# Side-chain replacements in a minibinder against the Rho RNA-binding domain

The target is the RNA-binding domain of transcription termination factor Rho from Streptobacillus moniliformis.

Target sequence: LIYSYGELDIINETYGFLRNTPQNIDVYVSNSQIKKFGLRQGDVIVGEVRKPLNDEKNFGLLKLIYVNGEK

Starting binder: SEETRELSVFLKVESSGGETITLNIIAHVRIKDGKIYVFIKIVVYGTKSEEEKRALDDAIRKNFPEIDRVARELLRRVIEEAMQ

Backbone model:
Amino acid sequence: LIYSYGELDIINETYGFLRNTPQNIDVYVSNSQIKKFGLRQGDVIVGEVRKPLNDEKNFGLLKLIYVNGEK
Amino acid sequence: SEETRELSVFLKVESSGGETITLNIIAHVRIKDGKIYVFIKIVVYGTKSEEEKRALDDAIRKNFPEIDRVARELLRRVIEEAMQ
């Protein structure tokens, strides 16, 4: 099992990435996940992640387990 | 061209059930064109039942401040090594 975390950087009010530095784009967060859980720019998110699929560049957020200040 | 480095450490945390769970915290750094890209993984080995996965999720949530402290120190060290 693989977990990761970072600060959510939302791109143009759509999808986002979890970052630990300004240029980290290693965990993708979908628009539907952002809307479903009410995620905001700068939230610290911890979750289970999946490895990139064949054509993907980034890990993907699979299951959200912790959001900074909220459950 | 690019340079990559990785450091890892084992961290033991307790689940809500009192079990000790060993986490492998991995800090990965890639340096390209003077820019630093980082990725932190928390890896748990072995096949887990759904009940065990719930306990693991809880243990990570409960212990996140310590996990974050360890991961950030590990990241600091790997960046320092990569920049030497």

All structures and effects on binding are computed, and none has been tested experimentally.

## Step 1: p.Asp57Met + p.Asp68Tyr

Replacing both helix aspartates is predicted to diminish binding sharply, so the starting binder remains the working design. Binder Asp57 hydrogen-bonds to target Tyr3 and forms a salt bridge with target Lys63, while binder Asp68 hydrogen-bonds to target Tyr5. Methionine cannot reproduce that polar chemistry, and tyrosine adds bulk. Either could be responsible, since the variant has no reliable modeled placement.

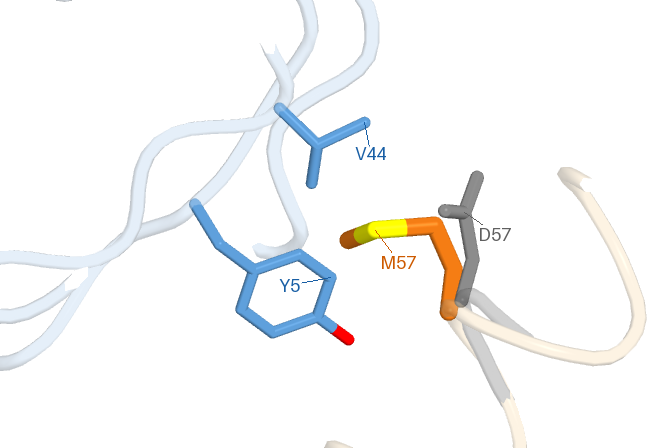
The p.Asp57Met site with the old binder overlaid on the new pose, showing the old side chain in gray, the new in orange, and target Tyr5 and Val44 in blue. Only one of the repeated predictions is pictured each time, with dashes for its possible hydrogen bonds; some don't hold up in repeat predictions, and the text doesn't count them.

## Step 2: p.Lys41Phe

With phenylalanine at binder position 41, predicted affinity decreases slightly, and lysine stays. This residue in the third strand rests against target Ile2, and the ring additionally reaches target Phe59. Neighboring contacts shift, however, with binder Val38 leaving target Thr21 and binder Phe39 leaving target Ser4, which may offset the added packing.

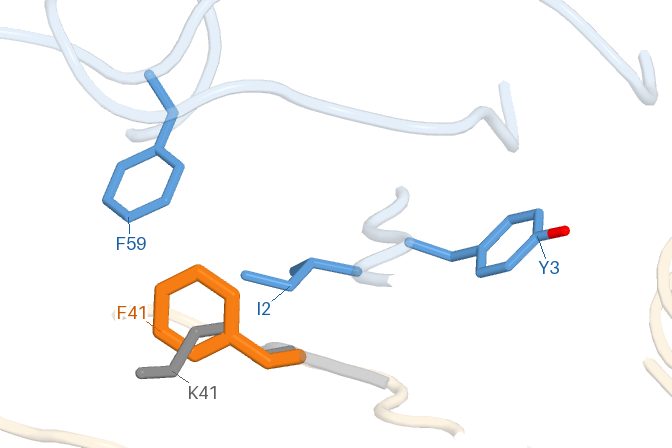
The p.Lys41Phe replacement beside target Ile2, Tyr3 and Phe59.

## Step 3: p.Ile60Leu

Leucine at helix position 60 is predicted to boost binding greatly and enters the working design. Isoleucine touches target Tyr3 and Ile65, whereas leucine here touches only Tyr3. Farther along the helix, binder Phe64 gains target Asn68 and binder Leu75 gains target Asn20. Moving the side-chain branch away from the backbone may let the whole helix settle better.

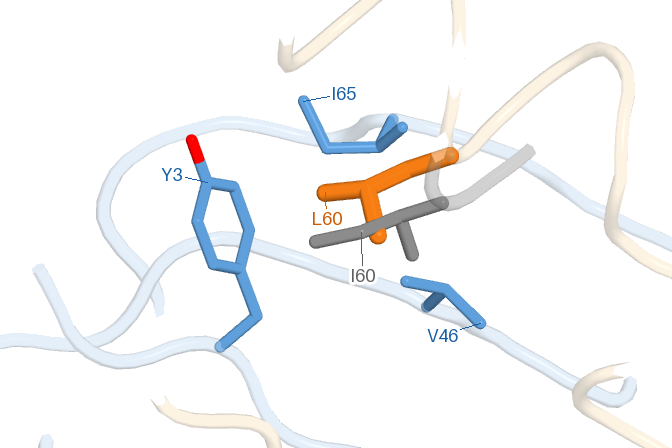
The p.Ile60Leu replacement with target Tyr3, Val46 and Ile65.

## Step 4: p.Asp33Asn + p.Phe64Lys

Predicted affinity decreases steeply with this pair, which is dropped. Binder Asp33 sits in a loop without lasting target contact, but binder Phe64 lies against target Tyr5, Val44, Val46, Tyr66 and Asn68. Putting a charge on that largely hydrophobic patch is the likelier problem, although the replacements are not separated and the resulting pose is uncertain.

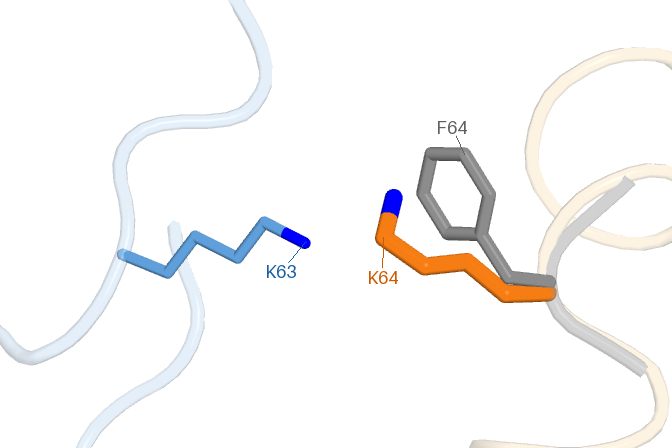
The p.Phe64Lys site and target Lys63, with the old binder overlaid on the new pose.

## Step 5: p.Ile36Pro + p.Phe39Asn + p.Lys41Phe

Together, these third-strand replacements are predicted to boost binding slightly, and all are kept. Binder Pro36 preserves a backbone hydrogen bond to target Thr21. Binder Asn39 gives up the former ring's contacts with target Val27 and Phe59 but hydrogen-bonds to target Asn24 and Asp26. Binder Phe41 covers target Ile2, Ser4 and Phe59.

Nearby, binder Arg30 gains a salt bridge to target Asp26, and the backbones of binder Ile40 and target Tyr5 pair up. Since Phe41 alone is slightly unfavorable, its ring may fit better once position 39 is smaller.

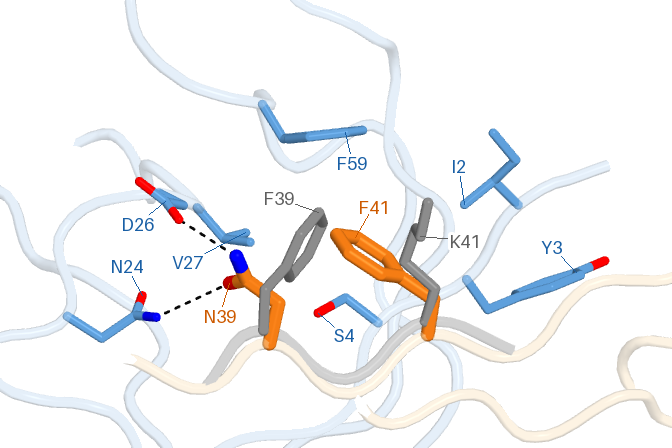
The p.Phe39Asn + p.Lys41Phe replacements among target residues including Ile2, Ser4, Asn24, Asp26 and Phe59.

## Step 6: p.Pro36Asn + p.Asp57Ile + p.Phe64Trp

This combination brings a large decrease in predicted affinity and is set aside. Isoleucine cannot make binder Asp57's polar links to target Tyr3 and Lys63, and tryptophan may be too large for the patch under binder Phe64. With no dependable pose, neither effect can be distinguished from that of losing the binder's proline.

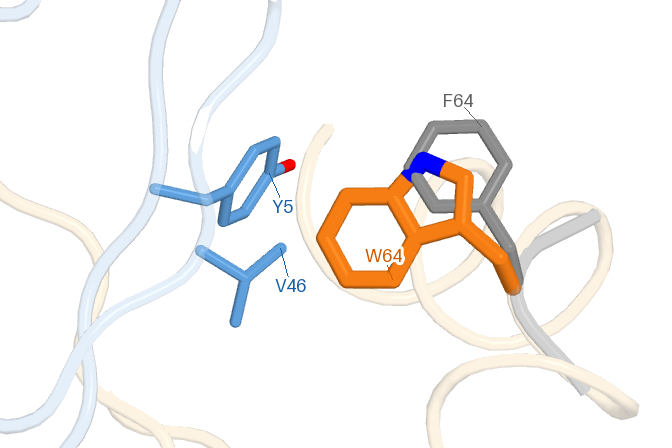
The p.Phe64Trp site near target Tyr5 and Val46, with the old binder superimposed on the new pose.

## Step 7: p.Tyr37Gln + p.Val38Thr

Changing these strand neighbors is predicted to diminish binding greatly, leaving the working design unchanged. Binder Gln37 still touches target Gln23. Binder Thr38 hydrogen-bonds to target Thr21 but lacks valine's backbone bond to that residue and its packing against target Asn20. The backbone pairing of binder Ile40 with target Tyr5 also disappears, suggesting that the more polar pair disturbs how the strand sits.

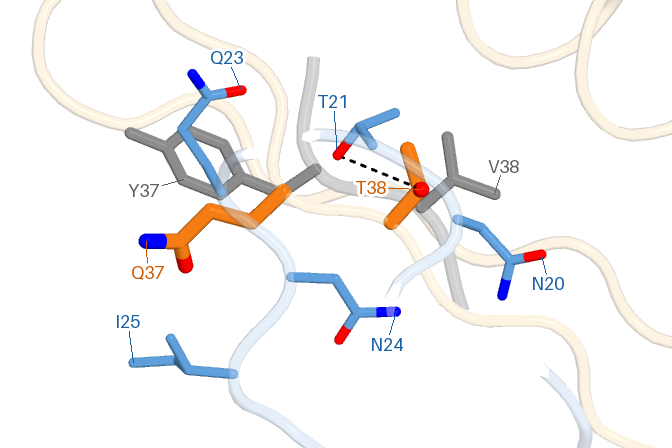
The p.Tyr37Gln + p.Val38Thr replacements beside target Asn20, Thr21, Gln23 and Asn24.

## Step 8: p.Lys48Glu + p.Asp68Ser

Predicted affinity decreases, and the pair is not carried forward. In a binder loop, Lys48 leans on target Leu1, whereas glutamate makes no persistent contact. Binder Ser68 retains aspartate's hydrogen bond and packing with target Tyr5. That points tentatively to the loop replacement, though the hydrogen bond from binder Asn39 to target Asp26 is also among the losses.

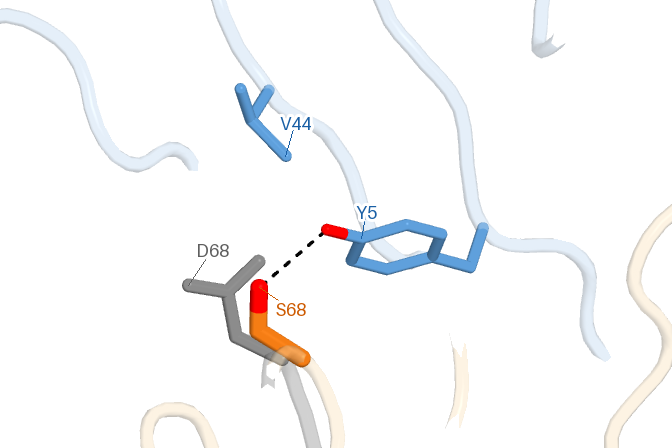
The p.Asp68Ser replacement with target Tyr5 and Val44.

## Step 9: p.Val38Leu

Leucine alone at binder position 38 is predicted to diminish binding severely, so valine stays. Leucine still touches target Thr21 but loses the backbone bond to it and the packing against target Asn20. Binder Ile40 again loses its backbone pairing with target Tyr5. Hydrophobicity seems insufficient here, and valine's compact, strand-favoring shape probably matters too.

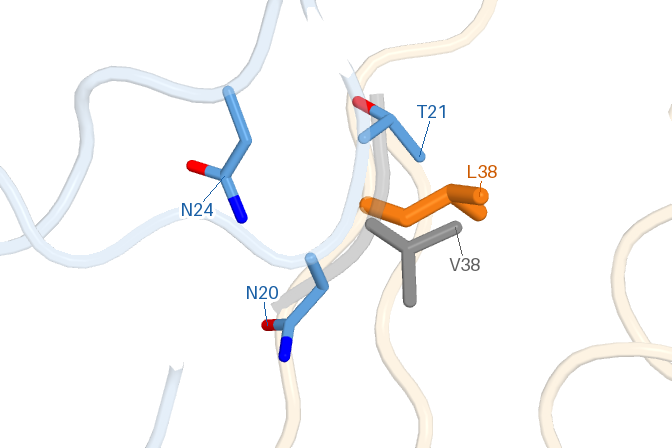
The p.Val38Leu replacement next to target Asn20, Thr21 and Asn24.

## Step 10: p.Lys12Pro + p.Leu56Val + p.Asp68Ser

Predicted affinity increases slightly, and all three join the working design. In the binder's first strand, neither lysine nor proline at position 12 consistently meets the target. On the helix, Val56 keeps leucine's contact with target Tyr3 and adds target Leu1, while binder Ser68 maintains the bond to target Tyr5. The added hydrophobic contact is a plausible contributor, but its effect is not isolated.

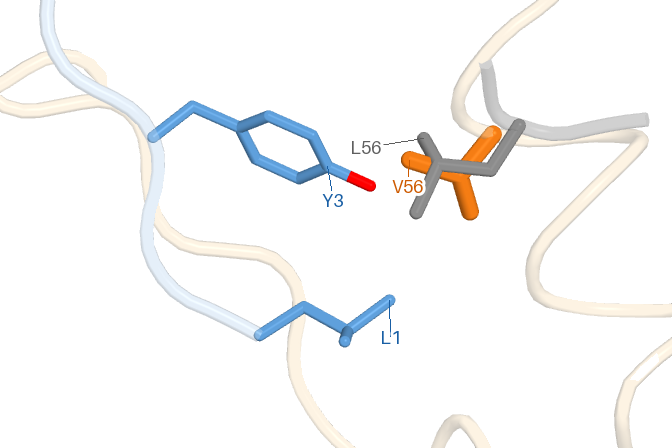
The p.Leu56Val replacement with target Leu1 and Tyr3.

## Step 11: p.Thr47Val + p.Ser68Asp + p.Leu75Thr

This set leaves predicted affinity essentially unchanged and is not adopted. Binder loop position 47 touches target Leu1 with either side chain, and binder Asp68 bonds to target Tyr5 as serine does. Binder Thr75 only grazes target Asn20, where leucine makes fuller contact. The individual effects may be small or may cancel.

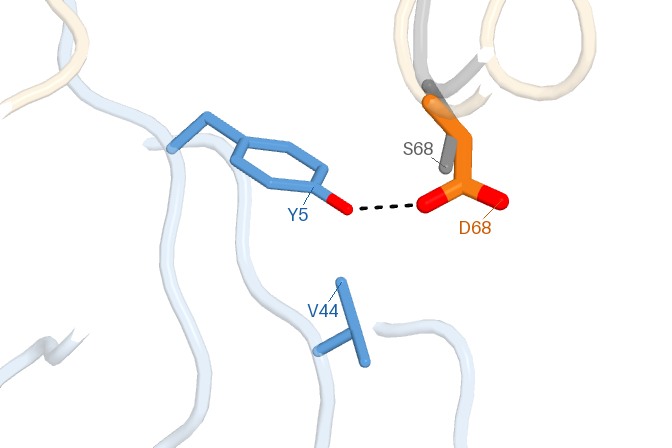
The p.Ser68Asp replacement beside target Tyr5 and Val44.

## Step 12: p.Lys53Arg + p.Ser68Asp

A slight increase in predicted affinity brings both helix replacements into the working design. Like lysine, binder Arg53 lies against target Leu1 and forms a salt bridge with target Glu48. Binder Asp68 keeps serine's interactions with target Tyr5. These unchanged contacts do not explain the gain.

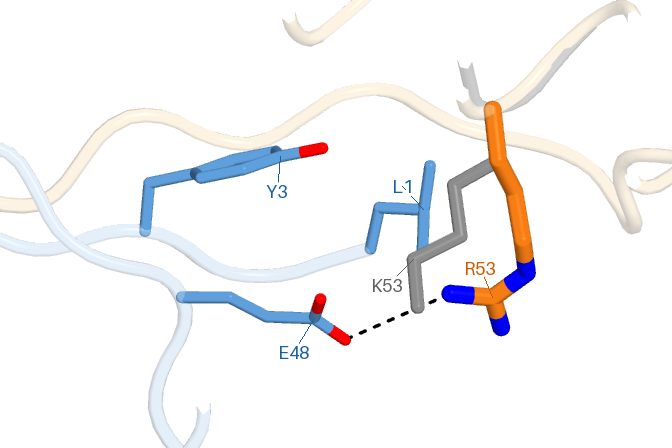
The p.Lys53Arg replacement with target Leu1, Tyr3 and Glu48.

## Step 13: p.Pro36Asn + p.Asp68Val

These replacements are predicted to diminish binding and are discarded. Binder Asn36 retains the backbone bond to target Thr21. Binder Val68 touches target Tyr5 but cannot make aspartate's side-chain hydrogen bond, and binder Phe64 loses target Tyr5 and Val44. Binder Arg72 picks up a bond to that tyrosine, apparently without making up the difference.

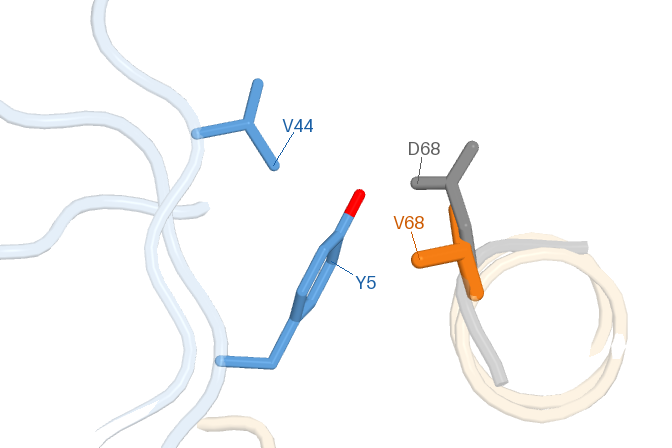
The p.Asp68Val replacement near target Tyr5 and Val44.

## Step 14: p.Ile42Val + p.Arg72Phe

Predicted affinity decreases sharply, so the working design stands. Binder Ile42 pairs through its backbone with target Tyr3, and binder Arg72, on the helix, only brushes target Tyr5 and Val44. The variant cannot be placed reliably. Valine could in principle make the same backbone bond, so the contacts leave this large loss unexplained.

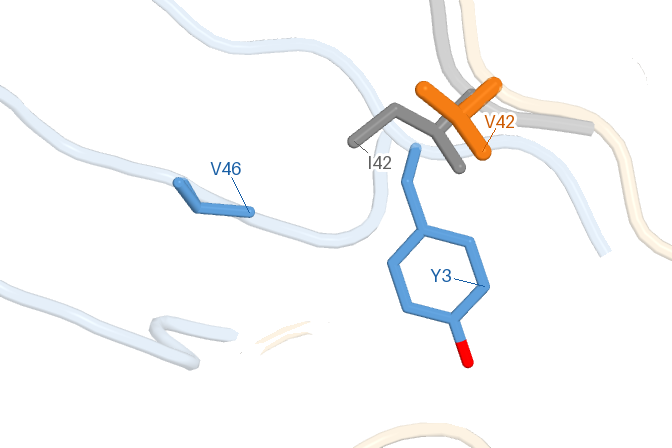
The p.Ile42Val site near target Tyr3 and Val46, with the old binder overlaid on the new pose.

## What the predictions favor

The best design overall comes from step 12, with a confidently modeled interface and much higher predicted affinity than the start. It carries p.Lys12Pro + p.Ile36Pro + p.Phe39Asn + p.Lys41Phe + p.Lys53Arg + p.Leu56Val + p.Ile60Leu.

Final binder: SEETRELSVFLPVESSGGETITLNIIAHVRIKDGKPYVNIFIVVYGTKSEEERRAVDDALRKNFPEIDRVARELLRRVIEEAMQ

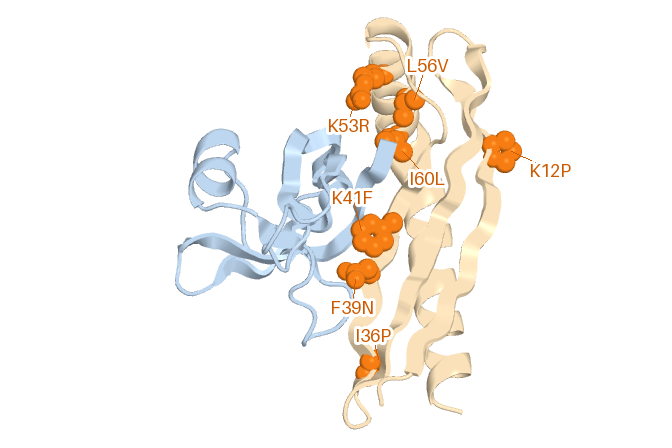
The final complex, with the target in pale blue, the binder in pale orange and side chains that differ from the start as orange spheres.

The predictions favor a binder strand whose Ile40, Ile42 and Val44 pair with the backbone of target Tyr5, Tyr3 and Leu1. On that strand, compact valine suits position 38 beside target Asn20 and Thr21. Binder Phe41 over target Phe59 is favored in the company of Pro36 and polar Asn39, but not alone.

On the binder helix, leucine at 60 gives the clearest predicted gain. The models also favor phenylalanine at 64 on the hydrophobic patch, aspartate at 57 facing target Tyr3 and Lys63, a positive charge at 53 opposite target Glu48, and a small hydrogen-bonding side chain at 68 for target Tyr5.

They argue directly against leucine at binder position 38. From combined replacements only, they also disfavor hydrophobic residues at 57, lysine or tryptophan at 64, valine or tyrosine at 68, Gln37 with Thr38, and Val42 with Phe72.